Interviewer: How does a small protein grip a surface that mixes greasy side chains, charged groups and exposed backbone? The target is a peptidase A2 domain-containing protein from Verrucomicrobiota, possibly just one domain of it.

Target sequence: MIFRYDAKQRPMLPVSLCKQESSVNVEALVDSGADVNVLPWSIGIELGLVWNPNKATLRLAGVSAGAAAMPVLVEATIGSLRPVTLAFAWCESDAVPLVLGQTNFFMEFDICFFRSRLELSVVPKAGRT

Starting 63-residue minibinder: MPPVPRAASVEVPPDADVEEEVDEDGRRRRFIFPVDDDDYEIVIDIERRADGEEVVRLYARRR

A model of the two together, with the target as the first chain:
Amino acid sequence: MIFRYDAKQRPMLPVSLCKQESSVNVEALVDSGADVNVLPWSIGIELGLVWNPNKATLRLAGVSAGAAAMPVLVEATIGSLRPVTLAFAWCESDAVPLVLGQTNFFMEFDICFFRSRLELSVVPKAGRT
Amino acid sequence: MPPVPRAASVEVPPDADVEEEVDEDGRRRRFIFPVDDDDYEIVIDIERRADGEEVVRLYARRR
């Protein structure tokens, strides 16, 4: 499936995020240089996520003083593609973008960037092991 | 656009309800978090590279 870069010429995807009975429509940065998926604070609150300090097991580099994050599962739907369960580092800050990274977004999808056309293709990986 | 955090590090609280696995050569430590989902659990892998760099991976695993 083909998606366009955003108005700022960045590889962004429209994503519907769902947790239980809550859902939000967001724009996510596709970044092959990011190790993990990152979920900003306010979006997790909209999804009804509950912060638990005993589960804040992650620190995100490159944010001032390192930001604490909690692993969460959220169902993601990209366009008309089938829903996938993604693990996010839910960050205790809005000073981060929503990021789709190497684990586990790129584990579920093959991505091709066509910068000259300002497009990217998103293809679900066939089966898994 | 805010800065993109490209890497993560792990600090597990002493009383966290997690299962830890270590593979046979000690290169990978794995933390498994139970969730309110009968089909999935959350996994954090820490893999030590030959140069001493540690890489954190975060993903869902089917039960």

Designer: It has to cover nonpolar surface while replacing the hydrogen bonds that polar groups make with water. Every structure and outcome here is a prediction from a modelled interface, not a measurement.

Initially, the binder's first strand pairs with the backbone of target Thr57 and Arg59. Binder Ile42 lies against target Pro71, Val72 and Leu73, while binder Leu58 sits among target Val36, Ala87, Phe88 and Ala89. Each trial changes the binder and is compared with the running best.

Interviewer: What does A16E+R57L do?

Designer: It is predicted to be harmful, so the starting design stays. Binder loop residue Ala16 only grazes target Asn54, and glutamate finds no steady partner. On the binder's fifth strand, Leu57 touches target Thr103 as arginine does. The pose shifts and the binder's tip loses contacts, but neither change can be blamed alone.

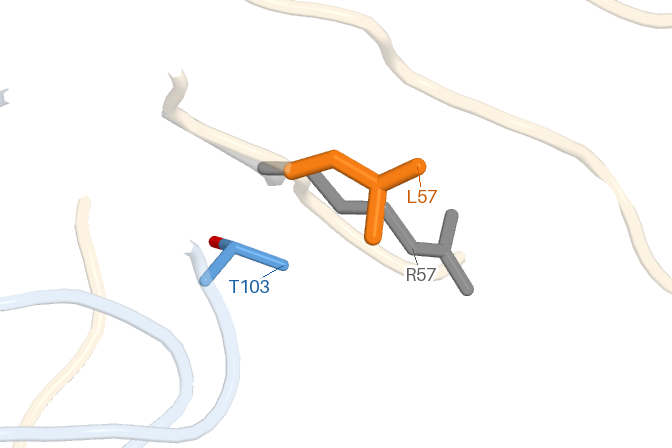
R57L beside target Thr103, with the old side chain gray, the new one orange and target residues blue. Here and below, any dashes link polar atoms that lie close in one sampled model; the description keeps to bonds found in a majority of the models.

Interviewer: And P2M+A16Y?

Designer: This pair is predicted to be harmless but no better, and is not kept. Binder Met2 adds target Pro97 to proline's contacts with Ala95 and Val96, and binder Tyr16 reaches target Lys55 and Thr57. However, binder Arg6 loses its salt bridge to target Asp31, so gains and losses may cancel.

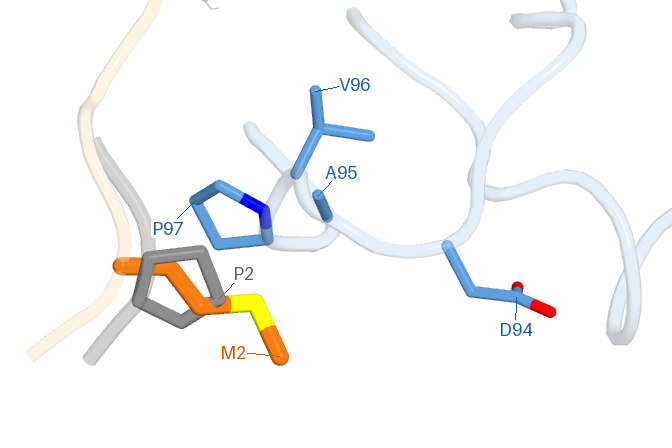
P2M beside target Asp94, Ala95, Val96 and Pro97.

Interviewer: What about Y40F+L58E?

Designer: The prediction is very harmful, and the pair is dropped. No reliable pose emerges, so only the old contacts can guide us. Binder Tyr40 rests on target Leu73 and Thr85, and binder Leu58 occupies a nonpolar pocket. Burying glutamate's charge there is the likelier problem, though the lost tyrosine hydroxyl could contribute.

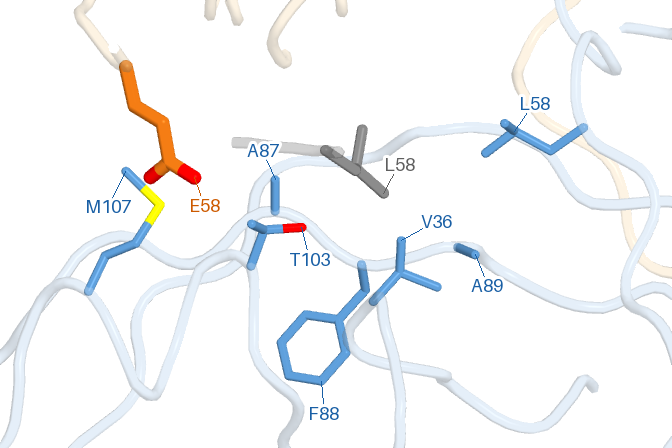
L58E laid onto the earlier pose, among target Val36, Ala87, Phe88 and Ala89.

Interviewer: How does A7T+A60P fare?

Designer: It is predicted to be helpful and becomes the running best. In the binder's opening loop, Ala7 makes a backbone hydrogen bond to target Ala61. In the shifted pose, Thr7 instead bonds to target Asp31 and the backbone of Gly33, Ala34 and Val63. Its small hydroxyl-bearing side chain seems suited to this polar spot. Binder Pro60 also settles against target Leu73, Thr85 and Asn104, which alanine only brushes, so either change may contribute.

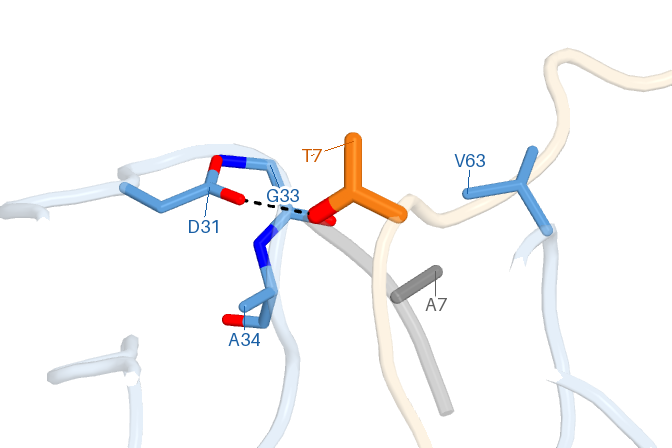
A7T, with the old binder laid onto the new pose, near target Asp31, Gly33, Ala34 and Val63.

Interviewer: What happens with T7W+A8N?

Designer: That is predicted to be harmful and is discarded. Binder Trp7 touches target Val63 but loses threonine's hydrogen bonds. Binder Asn8 keeps alanine's contacts with target Ala34 and Asp35, which points to the bulky tryptophan as the probable cause.

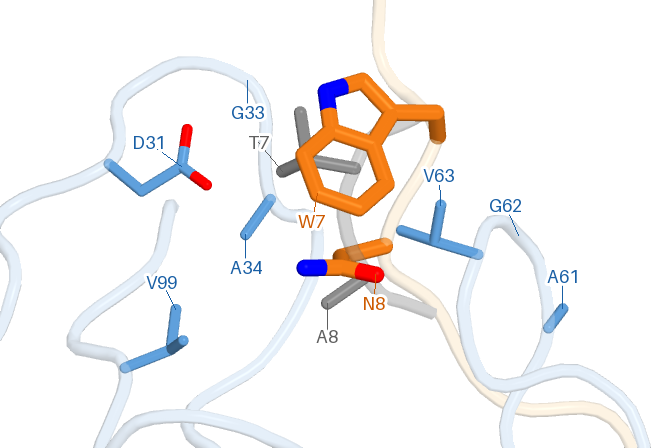
T7W+A8N near target Asp31, Gly33, Ala34 and Val63.

Interviewer: And P13I+R57H?

Designer: Harmless, by prediction, with the running best unchanged. Binder Pro13 leans on target Arg59, whereas Ile13 lies against target Thr57 and Leu58 and bonds to the Thr57 backbone. Binder His57 retains the contact with target Thr103. The contacts do not explain why the added bond brings no gain.

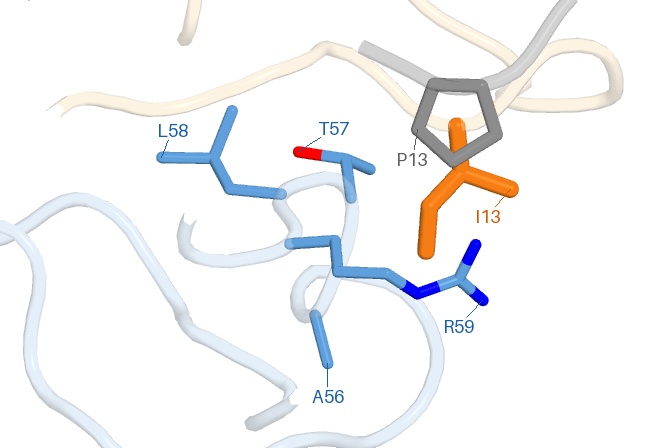
P13I beside target Ala56, Thr57, Leu58 and Arg59.

Interviewer: What comes of V12Y+L58W?

Designer: The pair is predicted to be harmful and is left behind. Binder Tyr12 meets target Leu58 more fully than valine does. Binder Trp58 reaches target Leu58, Pro71 and Ala89, but gives up target Phe88 and the backbone bond to Asn104. Binder Ser9 also loses its hydrogen bond to target Asp35, so the large rings may disturb the surrounding fit.

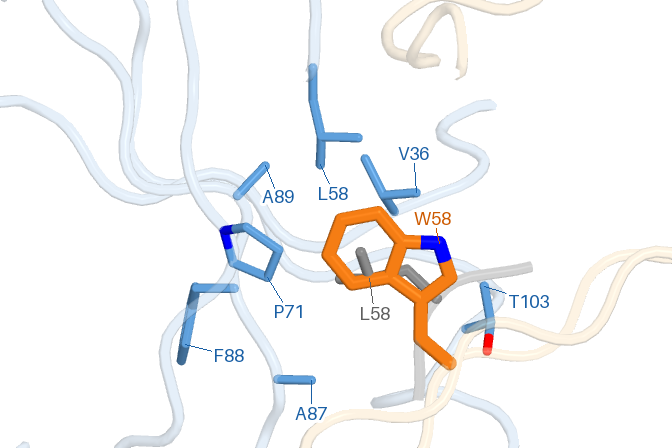
L58W among target Val36, Leu58, Pro71, Ala87 and Phe88.

Interviewer: How about I44L+L58M?

Designer: This is predicted to be helpful, and both changes carry forward. Binder Met58 keeps leucine's packing partners and adds target Ala89, although the backbone bond to target Asn104 goes. A flexible, unbranched chain may fit this pocket more easily. On the binder's fourth strand, Leu44 has less contact with target Leu58 than isoleucine does, while binder Ile42 gains target Ala87. The credit cannot be assigned to one change.

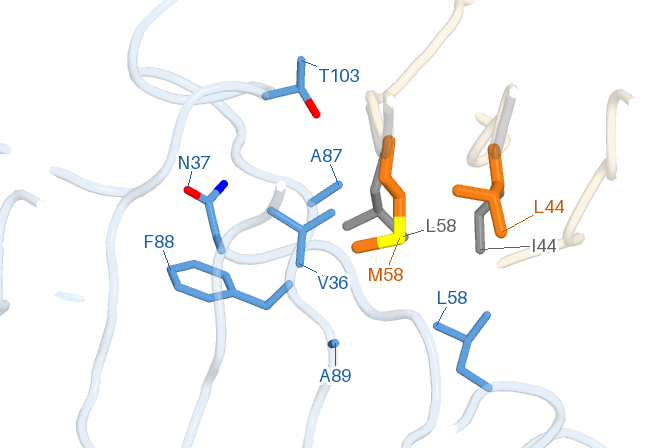
I44L+L58M near target Val36, Leu58, Ala87, Phe88 and Ala89.

Interviewer: What does V35E+I42M give?

Designer: A harmful prediction, so neither stays. Binder loop residue Glu35 keeps valine's contact with target Leu73 and adds a salt bridge to target Lys19. Binder Met42 touches the same residues as isoleucine. These contacts leave the result unexplained, though exposed salt bridges often repay little of the cost of shedding water.

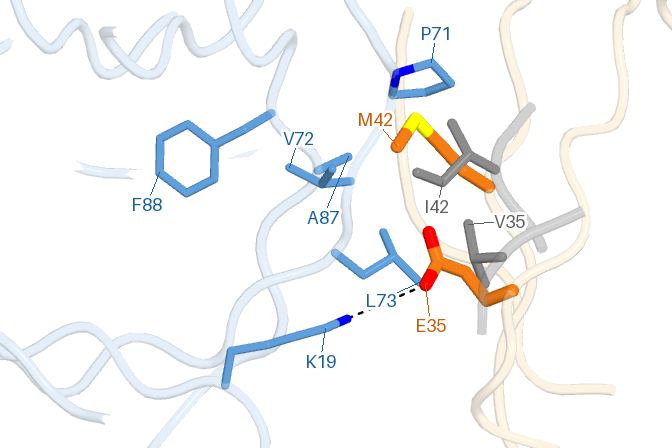
V35E+I42M near target Lys19, Pro71, Val72 and Leu73.

Interviewer: And T7A+M58L?

Designer: Restoring these starting residues is predicted to be harmful, and the running best stands. Binder Ala7 loses the hydrogen bonds to target Asp31, Gly33 and Ala34. Binder Leu58 keeps target Val36 but loses Ala87, Phe88 and Ala89. That supports the value of threonine and methionine without separating them.

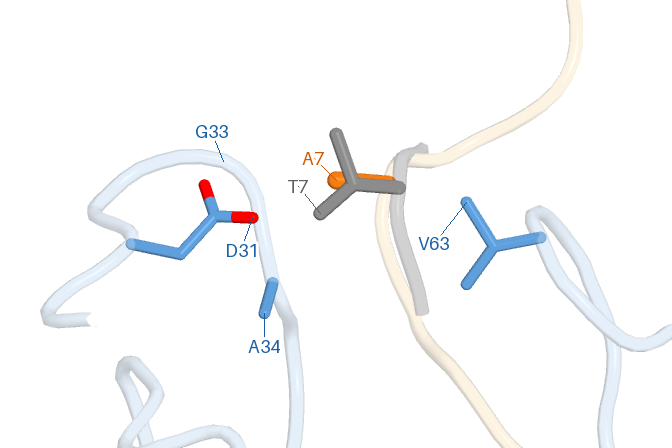
T7A beside target Asp31, Gly33, Ala34 and Val63.

Interviewer: Where does I42Y+P60D land?

Designer: It is predicted to be severely harmful and is rejected. The variant has no dependable pose. Beforehand, binder Ile42 covers the nonpolar patch around target Pro71, and binder Pro60 touches target Leu73 and Asn104. Tyrosine may be too bulky, or aspartate's charge unwelcome beside leucine.

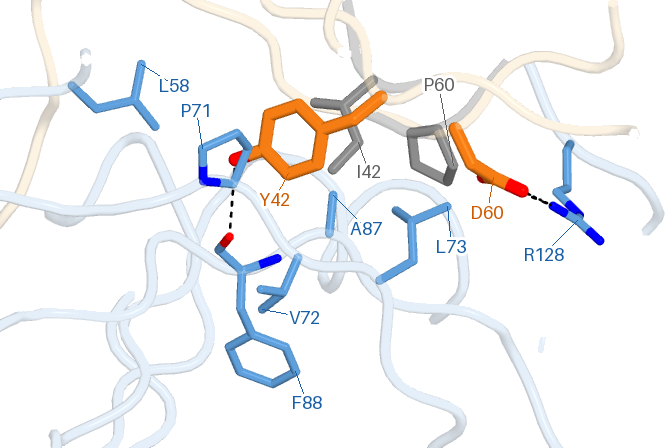
I42Y+P60D with target Pro71, Val72, Leu73 and Ala87.

Interviewer: What about P13L+P34D?

Designer: Together they are predicted to be helpful, giving a new running best. Binder Pro13 only skims target Thr57 and Arg59, while Leu13 rests against both and bonds to the Thr57 backbone. Unlike proline, leucine has a backbone NH to donate, which may help extend the strand pairing. Binder Asp34 gains a backbone hydrogen bond to target Lys55, where proline has no steady contact. Since Ile13 makes a similar bond without a net gain, that bond alone may not explain the result.

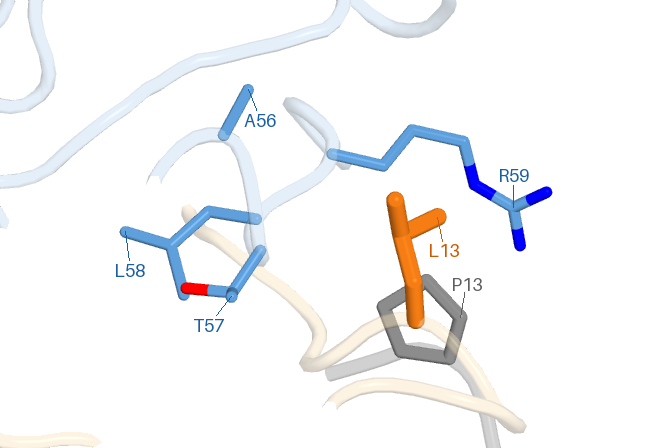
P13L beside target Ala56, Thr57, Leu58 and Arg59.

Interviewer: How does A8I+I42M compare?

Designer: It is predicted to be harmful and is set aside. Binder Ile8 keeps alanine's backbone bond and adds contact with target Ala34, Val38 and Val99, but neighbouring Thr7 loses its hold on target Val63 and a bond to Ser64. Binder Met42 loses target Val72. Both trials containing Met42 fare worse, hinting that isoleucine's branched shape matters.

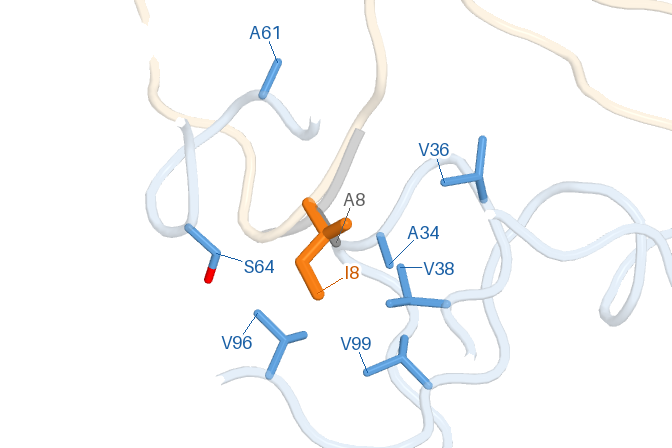
A8I near target Ala34, Val38, Ser64 and Val99.

Interviewer: And V12T+D37H?

Designer: The prediction is harmful, so neither is adopted. Binder Thr12, like valine, scarcely reaches target Thr57 and Leu58. Binder loop residue His37 touches target Leu73 as aspartate does. The contacts offer no clear explanation.

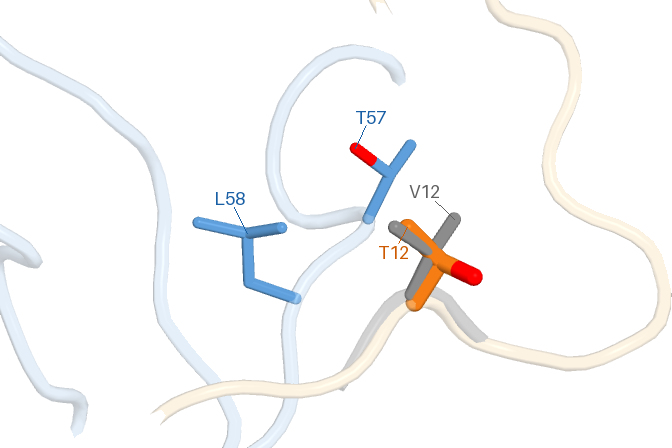
V12T beside target Thr57 and Leu58.

Interviewer: What follows from S9V+L13S?

Designer: These are predicted to be harmful, leaving the running best in place. Binder Val9 lacks the hydroxyl that serine offers target Asp35. Binder Ser13 adds a hydrogen bond to the backbone of target Thr57 but loses leucine's packing against Thr57 and Arg59. Backbone pairing survives at both positions, suggesting that the side chains matter too.

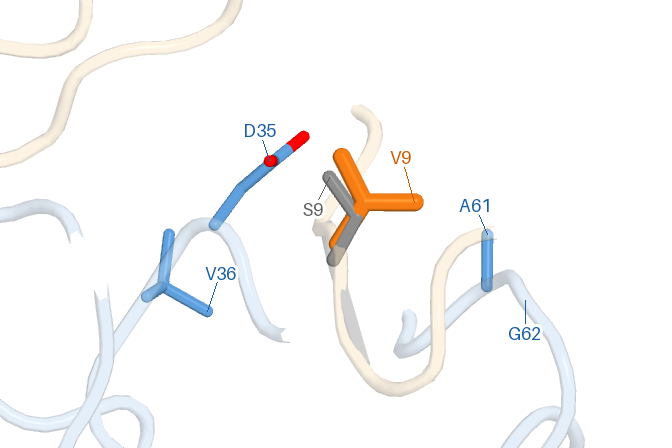
S9V near target Asp35, Val36, Ala61 and Gly62.

Interviewer: How about L13K+A16V?

Designer: They are predicted to be harmless, with no gain to carry forward. Binder Lys13 preserves leucine's contacts and adds target Ala56 and Leu58, its long hydrocarbon stem plausibly standing in for leucine. Binder Val16 touches target Thr57 just as alanine does.

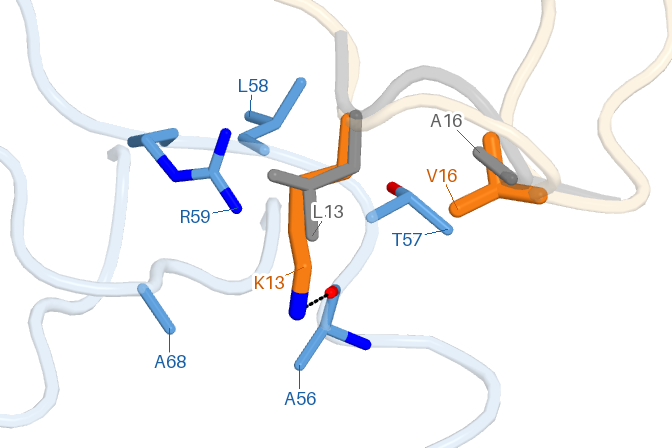
L13K+A16V beside target Ala56, Thr57, Leu58 and Arg59.

Interviewer: And V12P+R57F?

Designer: This combination is predicted to be harmful and is not kept. Binder Pro12 stays as peripheral as valine, and binder Phe57 maintains the contact with target Thr103. Elsewhere, binder Thr7 and Glu11 lose packing against target Val63 and Ala61, respectively. Proline may distort the first strand, but its effect is not isolated.

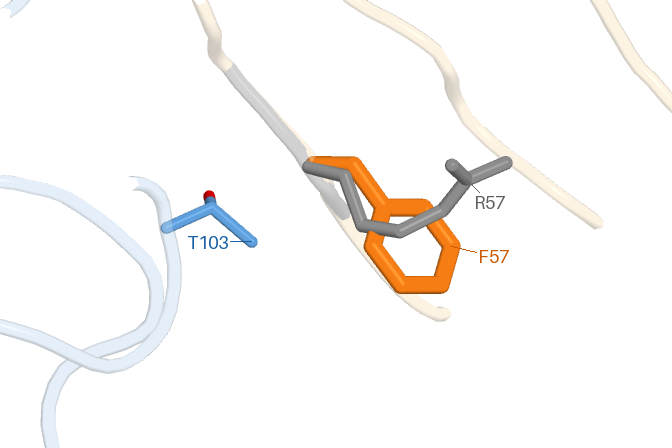
R57F beside target Thr103.

Interviewer: Which design comes out best overall?

Designer: The one carrying A7T+A60P, I44L+L58M and P13L+P34D. It is predicted to be far better than the start, with a confidently modelled interface.

Final sequence: MPPVPRTASVEVLPDADVEEEVDEDGRRRRFIFDVDDDDYEIVLDIERRADGEEVVRMYPRRR

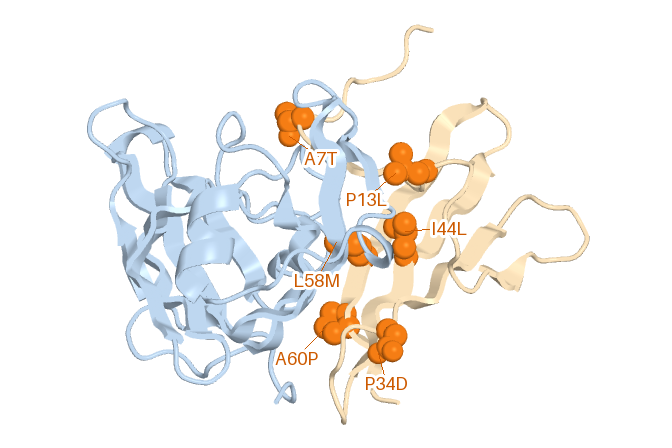
The whole final complex, with the target pale blue, the binder pale orange and side chains that differ from the start as orange spheres.

Interviewer: So what does this target want from a binder?

Designer: The changes come in pairs, so single-residue preferences are inferences. The predictions favor a binder segment that pairs with the backbone of target Thr57, Arg59 and Ala61, with small hydroxyl side chains, Thr7 and Ser9, facing target Asp31 and Asp35. At binder position 13, they favor a free backbone NH and enough hydrocarbon to pack, as leucine or lysine provides.

On the nonpolar surface, they favor flexible binder Met58 against target Val36, Ala87, Phe88 and Ala89, branched binder Ile42 over target Pro71 to Leu73, and binder Pro60 beside target Asn104. They argue against negative charge at binder positions 58 and 60, large rings at 7, 42 and 58, and added contacts that come at the expense of the hydrogen bonds around the target's aspartates.